# Minibinder variants against a DUF4139 domain-containing protein

The target is a DUF4139 domain-containing protein from a Deltaproteobacteria bacterium.

Target sequence: MFGLFRKTPKLEARFEPRVAVGRELAREVQVAGELTLRNAGRDTELTDLELVLVAGSTRRIDLALPDEWRGSVRVPAGGELRQTVDWTVKLAAPMRASSAEIQVNTTEGGKRRPLAMTPPFPLGNE

Starting binder: SAARRRRLRRLHRRIFQTRMELEEESGGEEYSDEDGDGTISVANAPPEIRRLVRRLHRLRRAFHRVAQ

Computed backbone of the complex, before any changes:
């Protein structure tokens, strides 16, 4: 890789859901709660972050990035980004899923690269 | 307990690894758990994709069982 085995920051993602539901007939999903991204490594600058809800088999749903996370974000060693989020996303196709994760990617250089993923959390059906 | 936390971390790591493998093997192609609007069903996916999806679901179930 011409990125010289790009440094992958040591990030740990956590999500504490208050609401996590899929509504099959309405073709929407709502996910709200506290999202934390902790830097377990050295001082790090994160650029071009992307948040994706990963549900079911391979379903990926783009999540709006908090304004505070746009562009370049510096996270000191041992520091964290913490955000209250409330997403309601309309879906092009119905979704059945009972579990989800939030995946944190960088799109730096135009190529999606995973940085961290939350543990799975239950996704209800309403 | 410390043992339970270690088990959860291990399962979380395996889920993330399985997701990364699935993304690489699928080349970004989406598969549906049901017949859908132009989406390829998981049942008709290549064998390696089906195996990774089964593993992912098994790991998620295990994680939820331990987390209770």
């Amino acid at each position: 890789m011409f990125g010289l085995f790009r440094k992958t920051p040591k990030l740990e993602a956590r999500f504490e859901p208050r609401v996590a539901v899929g509504r099959e007939l309405a073709r929407e999903v709502q996910v709200a709660g506290e999202l934390t991204l902790r830097n377990a490594g050295r001082d790090t600058e994160l650029t071009d972050l992307e948040l994706v809800l990963v549900a079911g088999s391979t379903r990926r749903i783009d999540l709006a990035l908090p304004d505070e996370w746009r562009g370049s974000v510096r996270v000191p060693a041992g520091g964290e980004l913490r955000q209250t989020v409330d997403w309601t996303v309309k879906l092009a196709a119905p979704m059945r899923a009972s579990s989800a994760e939030i995946q944190v990617n960088t799109t730096e250089g135009g190529k999606r690269r995973p940085l961290a993923m939350t543990p799975p959390f239950p996704l209800g059906n309403e | 307990s410390a043992a339970r936390r270690r088990r959860l971390r291990r399962l979380h790591r395996r889920i993330f690894q399985t997701r990364m493998e699935l993304e690489e093997e699928s080349g970004g192609e989406e598969y549906s758990d049901e017949d859908g609007d132009g989406t390829i069903s998981v049942a008709n996916a290549p064998p390696e994709i089906r195996r990774l999806v089964r593993r992912l679901h098994r790991l998620r179930r295990a994680f939820h069982r331990v987390a209770q």

All structures and effects described here are predicted by models, and none has been checked by experiment.

1. E30Q+V42T+L56K+H64A is made on the starting binder, the first template (the best design so far). Binder His64, in helix 2, hydrogen-bonds to target Ser99 and lies against Pro120, Phe121 and Pro122, while the other three residues only graze the target. Computed binding goes down. Ala64 makes no lasting contact, and binder Glu34 loses its salt bridge to target Arg96, although Lys56 gains one to target Glu101. Losing the histidine's broad contact is a likely cause, but no variant isolates it.

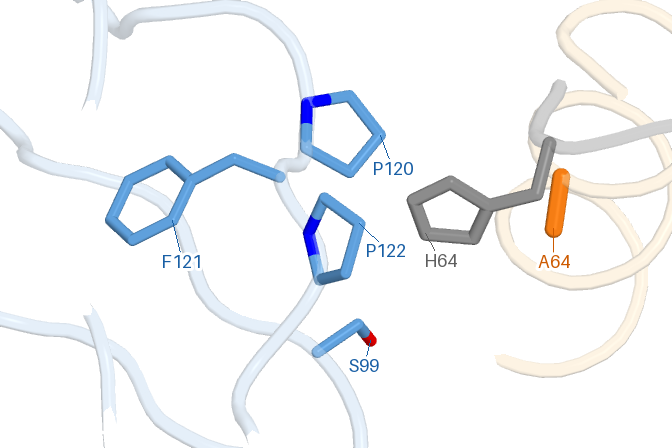
H64A, with the old side chain in gray, the new one in orange, and target Ser99, Pro120, Phe121 and Pro122 in blue. In every panel, a dashed line is a polar contact in that particular model; some don't hold up in repeat predictions, and the text doesn't count them.

2. E23I replaces a helix 1 glutamate that hydrogen-bonds to target Gln103. The variant is a poorer predicted binder. Isoleucine cannot form that bond and hardly reaches Gln103. Binder Arg19 gains a salt bridge to target Glu101, but the one to target Arg96 is lost. A branched hydrocarbon probably suits this polar spot less well.

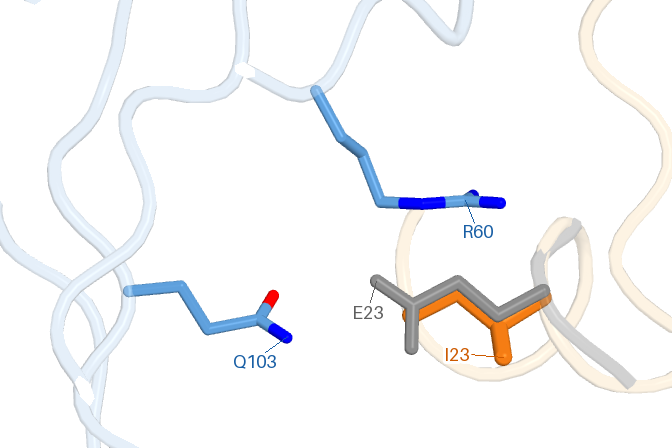
E23I beside target Arg60 and Gln103.

3. L22R+E23L+Y31M+R60Q alters binder Leu22 and Tyr31, which rest on target Thr58, and Glu23, the partner of target Gln103. It also removes binder Arg60, which bonds to the target's Gly56 backbone and pairs with Glu101. Computed binding drops sharply. The binder can no longer be placed reliably, so there are no new contacts to read. Disturbing several anchors together may be responsible.

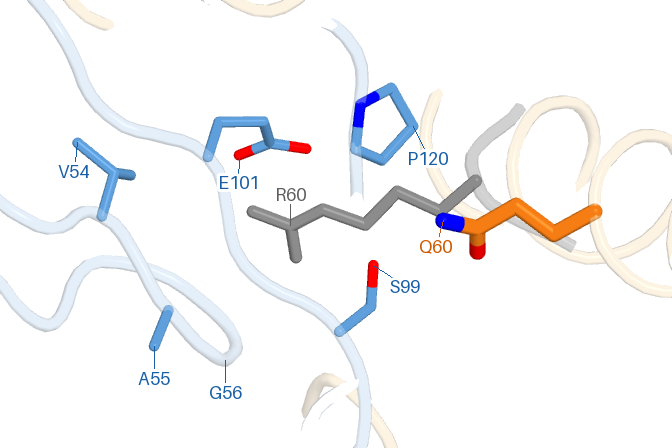
Binder R60Q, overlaid on the template's pose, near target Gly56, Ser99, Glu101 and Pro120.

4. E30D shortens a binder loop residue that brushes target Thr58, Arg59 and Arg60. Computed binding is essentially unchanged, and the template stays. Aspartate keeps the same faint contacts and the negative charge, which probably explains why the swap matters so little.

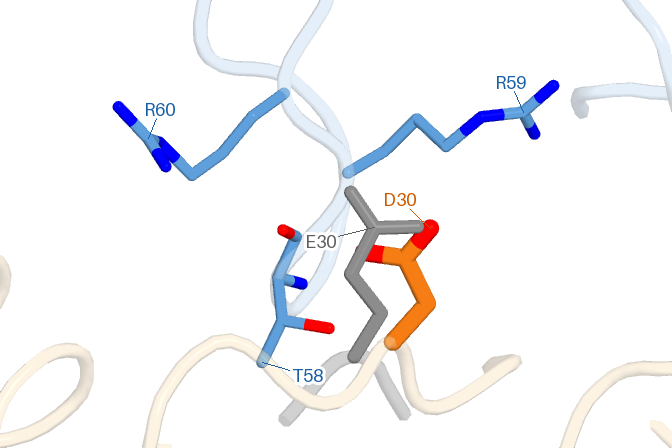
E30D alongside target Thr58, Arg59 and Arg60.

5. R19A trims a helix 1 arginine that lies on target Val54 and Met117, close to the like charge of target Arg60. Predicted binding stays about level, and the change is not kept. Ala19 still touches Met117, though binder Ile15 no longer does. Relief from charge repulsion may offset the lost packing.

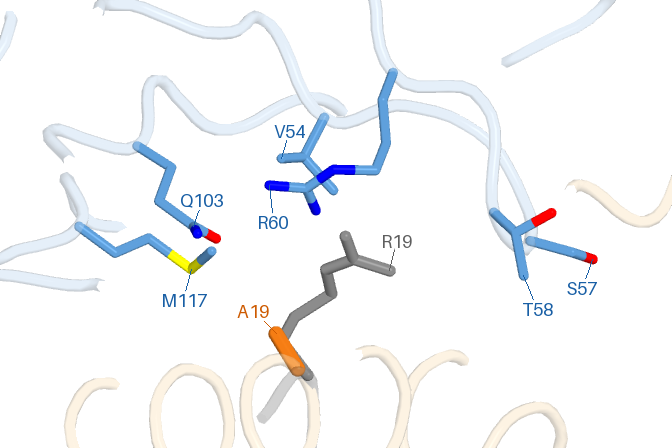
R19A among target Val54, Arg60, Gln103 and Met117.

6. R19K+D33L+D37G+F63I changes the same arginine and three other binder residues. In the loop, Asp33 hydrogen-bonds to target Ser57 and Asp37 skims target Ala93, while Phe63 in helix 2 sits on target Pro119 and Pro120. The result is a much poorer predicted binder. No dependable arrangement of the complex emerges, and this variant alone cannot show which change is responsible.

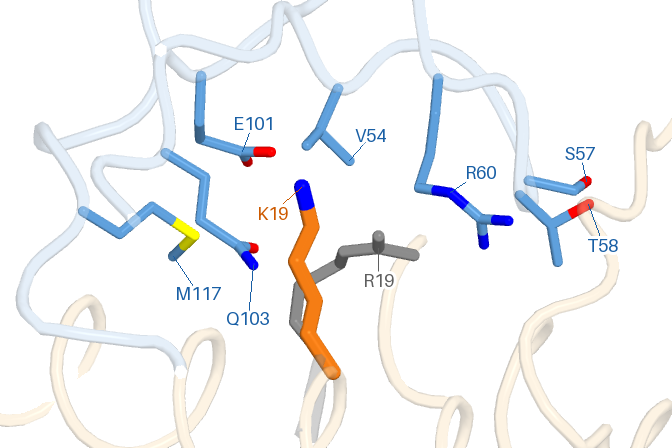
R19K, overlaid on the template's pose, with target Val54, Arg60, Glu101 and Met117.

7. F63I on its own replaces the ring that covers target Pro119 and Pro120. Computed binding goes down steeply. Again the binder has no reliable placement, so this change could by itself account for the previous result. Aromatic faces stack well against proline rings, and a beta-branched isoleucine probably cannot supply that flat surface, hydrophobic though it is.

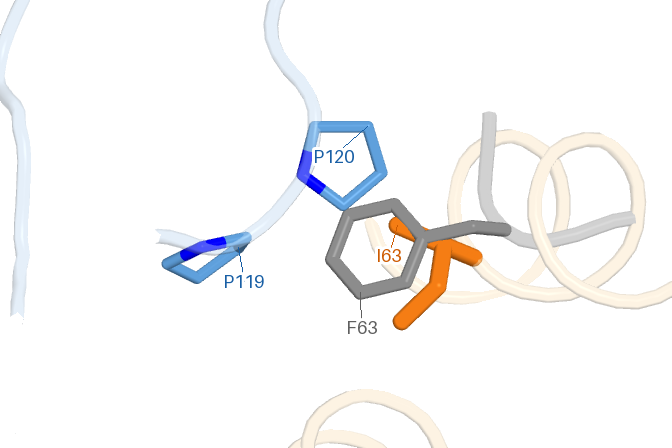
F63I next to target Pro119 and Pro120.

8. Y31Q changes a binder loop tyrosine that leans on target Thr58 and hydrogen-bonds to it through its own backbone. This is a poorer predicted binder. The binder shifts on the target, and Gln31 makes only glancing contact with target Arg60. Binder Asp33 and Glu34 also lose their bonds to target Ser57 and Arg96. The tyrosine's packing seems to hold the loop where its backbone and neighbors can bond.

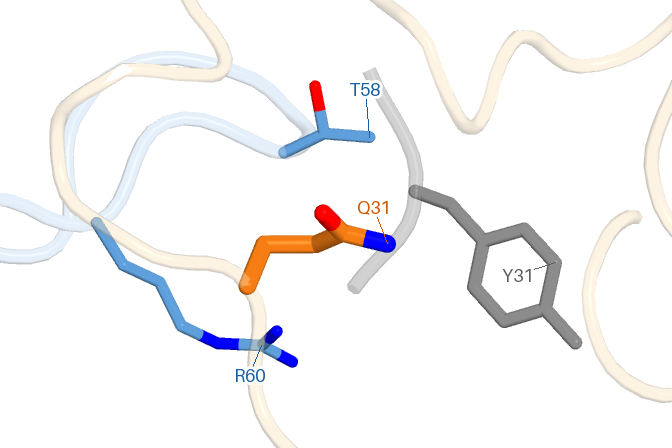
Y31Q with target Thr58 and Arg60, the template overlaid on the variant's pose.

9. I15L swaps a helix 1 residue lying against target Met117 and Pro120 for its isomer. There is no appreciable change in computed binding, so the template keeps Ile15. Leucine retains both contacts and also reaches target Glu101, suggesting that either hydrophobic shape fits here.

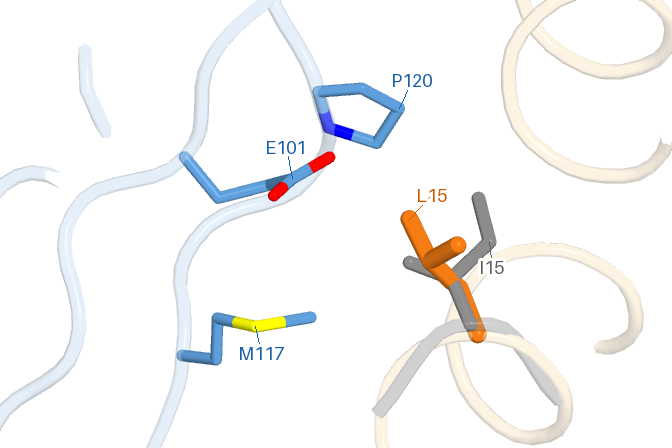
I15L with target Glu101, Met117 and Pro120.

10. Y31V puts a small, branched residue in place of the tyrosine on target Thr58. Computed binding falls. Val31 scarcely meets Thr58 and lacks the backbone hydrogen bond, and the bonds from binder Asp33 to target Ser57 and from binder Glu23 to target Gln103 disappear. As with glutamine, the side chain apparently does not pack well enough to seat the loop.

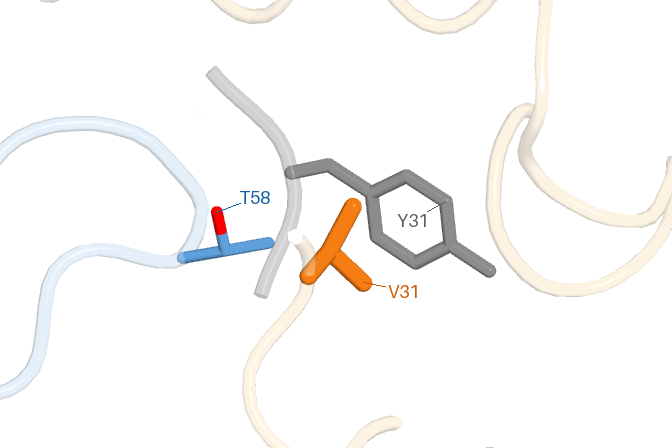
Y31V beside target Thr58.

11. E23H replaces the glutamate bonded to target Gln103 with a polar ring. The variant is a far poorer predicted binder. His23 instead bonds to the backbone of target Arg112 and lies against Arg112 and Pro114. The binder moves, and its loop gives up its original bonds to target Ser57, Thr58 and Arg96, while making some new contacts. The histidine's local gains may come at the cost of the overall fit.

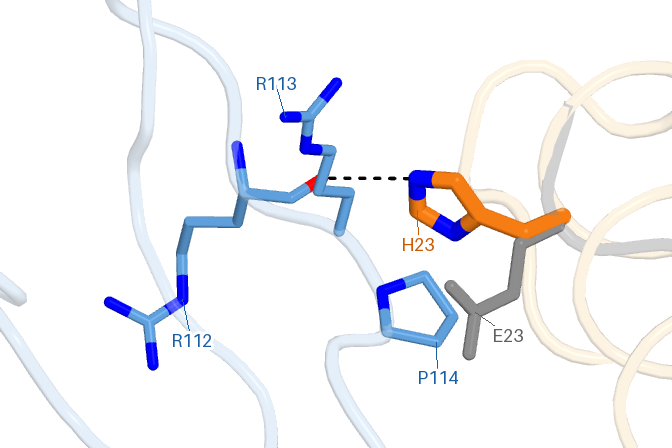
E23H with target Arg112, Arg113 and Pro114, the template overlaid on the variant's pose.

12. V42N+R60V+F63V+H64M changes binder Val42, which grazes target Ser57, and three helix 2 residues. Binder Arg60 bonds to target Gly56 and Glu101, Phe63 covers the target's proline pair, and His64 meets target Ser99 and Pro120 through Pro122. Computed binding goes down a long way. Both new valines touch only Pro120, Met64 keeps the packing without the Ser99 bond, and Asn42 has no stable contact. Given F63I, the missing aromatic ring is a plausible cause, though the other changes may contribute.

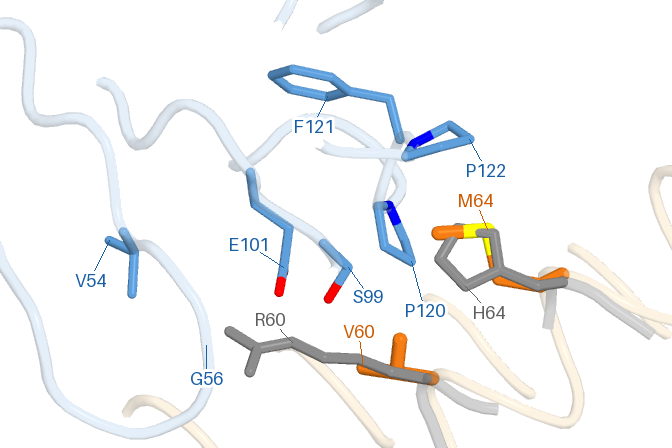
Binder H64M+R60V with target Gly56, Ser99, Glu101 and Pro120 through Pro122.

13. R60L replaces only the binder arginine that bonds to the target's Gly56 backbone and pairs with Glu101. Computed binding goes up, and this variant becomes the template. Leu60 settles against target Pro120, while binder Arg19 takes over both polar interactions and is no longer close to target Arg60. Binder Glu23 trades its bond to target Gln103 for a salt bridge with target Arg60. The gain plausibly comes from added hydrophobic packing and less repulsion, with Gly56 and Glu101 still satisfied.

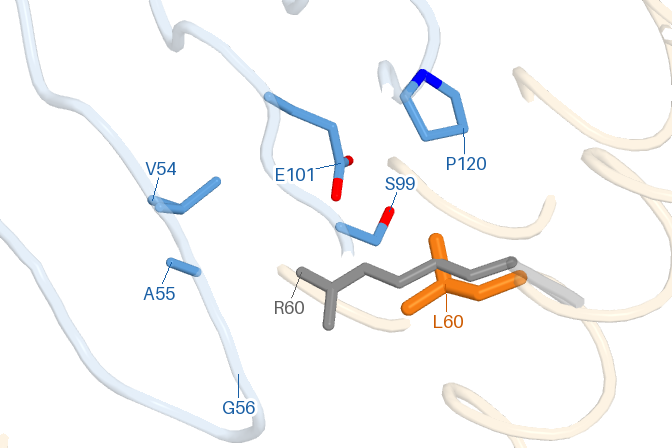
Binder R60L among target Gly56, Ser99, Glu101 and Pro120.

14. M20V+E23R+Y31L+H64F is made on the new template. Binder Met20 touches target Pro114, Glu23 pairs with target Arg60, Tyr31 holds target Thr58, and His64 meets target Ser99 and Pro120 through Pro122. The variant is a comparable predicted binder and is not carried forward. Val20 and Leu31 preserve the old contacts, including the backbone bond to Thr58, and Phe64 keeps the packing but not the hydrogen bond. Arg23 lies against the like charges of target Arg60 and Arg112. Extra packing by binder His12, Ile15 and Phe16 may balance these costs.

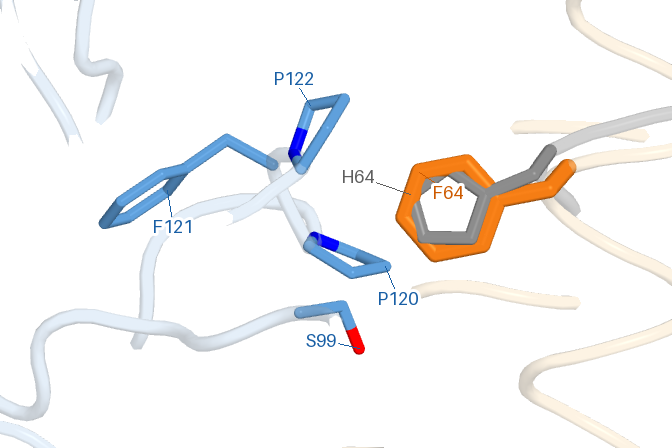
H64F with target Ser99, Pro120, Phe121 and Pro122.

15. V53I enlarges a helix 2 residue that rests on target Ser57. Computed binding holds roughly steady, and the template keeps valine. Ile53 still touches Ser57, but binder Asp33 loses its hydrogen bonds and packing there. The contacts do not explain why this costs so little.

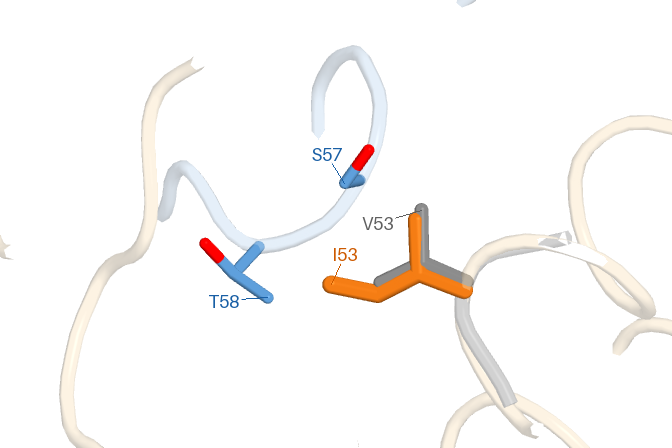
V53I near target Ser57 and Thr58.

16. M20L+E23Q+E29R+F63Y alters binder Met20 on target Pro114, Glu23 paired with target Arg60, Glu29 at the fringe of target Thr58, and Phe63 on target Pro119 and Pro120. The variant is a better predicted binder and becomes the template. Gln23 restores the hydrogen bond to target Gln103, and Leu20 and Tyr63 keep their predecessors' proline contacts. Arg29 remains peripheral, and binder Phe16 leaves target Pro114. Regaining the bond while keeping an aromatic ring at 63 may help, but no single change can be credited.

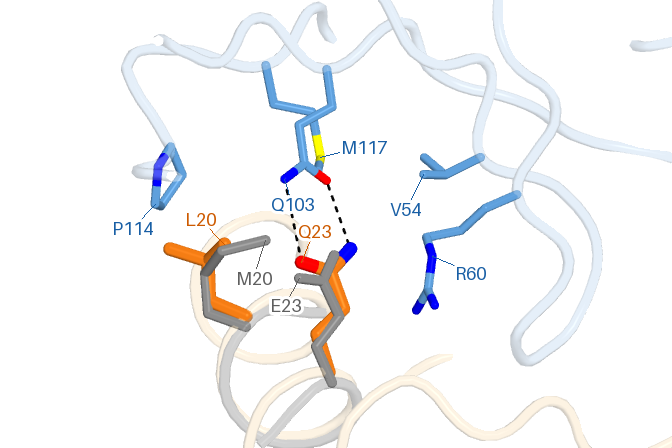
E23Q+M20L with target Arg60, Gln103, Pro114 and Met117.

The best design overall carries M20L+E23Q+E29R+R60L+F63Y and is a far better predicted binder than the start, with a confidently modelled interface.

Final binder: SAARRRRLRRLHRRIFQTRLELQEESGGREYSDEDGDGTISVANAPPEIRRLVRRLHRLLRAYHRVAQ

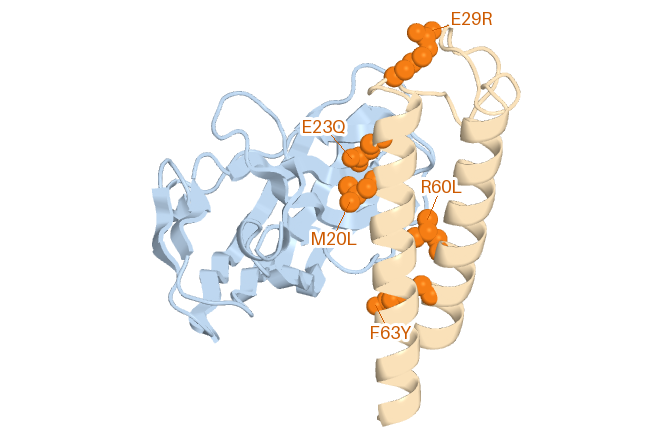
The final complex, with the target in pale blue, the binder in pale orange and side chains that differ from the start as orange spheres.

The predictions favor a binder that covers the target's stretch from Pro119 to Pro122 with rings and hydrophobic side chains. The clearest preference is an aromatic residue, phenylalanine or tyrosine, at binder position 63. Leucine is favored over arginine at binder position 60, with Arg19 available to serve target Gly56 and Glu101. Position 64 appears to want bulk, and histidine adds a bond to target Ser99, though it is only varied in combinations. In helix 1, binder His12 and Phe16 contact the target around Met117 but are never varied, and position 15 accepts isoleucine or leucine.

On the polar side, the models favor a flexible polar residue at binder position 23, such as glutamine or glutamate facing target Gln103. Binder position 31 seems to need enough packing on target Thr58 to preserve the loop's backbone bond, which tyrosine provides, as does leucine in one combination. The changes to avoid, judged by computed binding, are beta-branched residues at binder position 63, isoleucine or histidine at 23, glutamine or valine at 31, and removal of several anchoring contacts at once.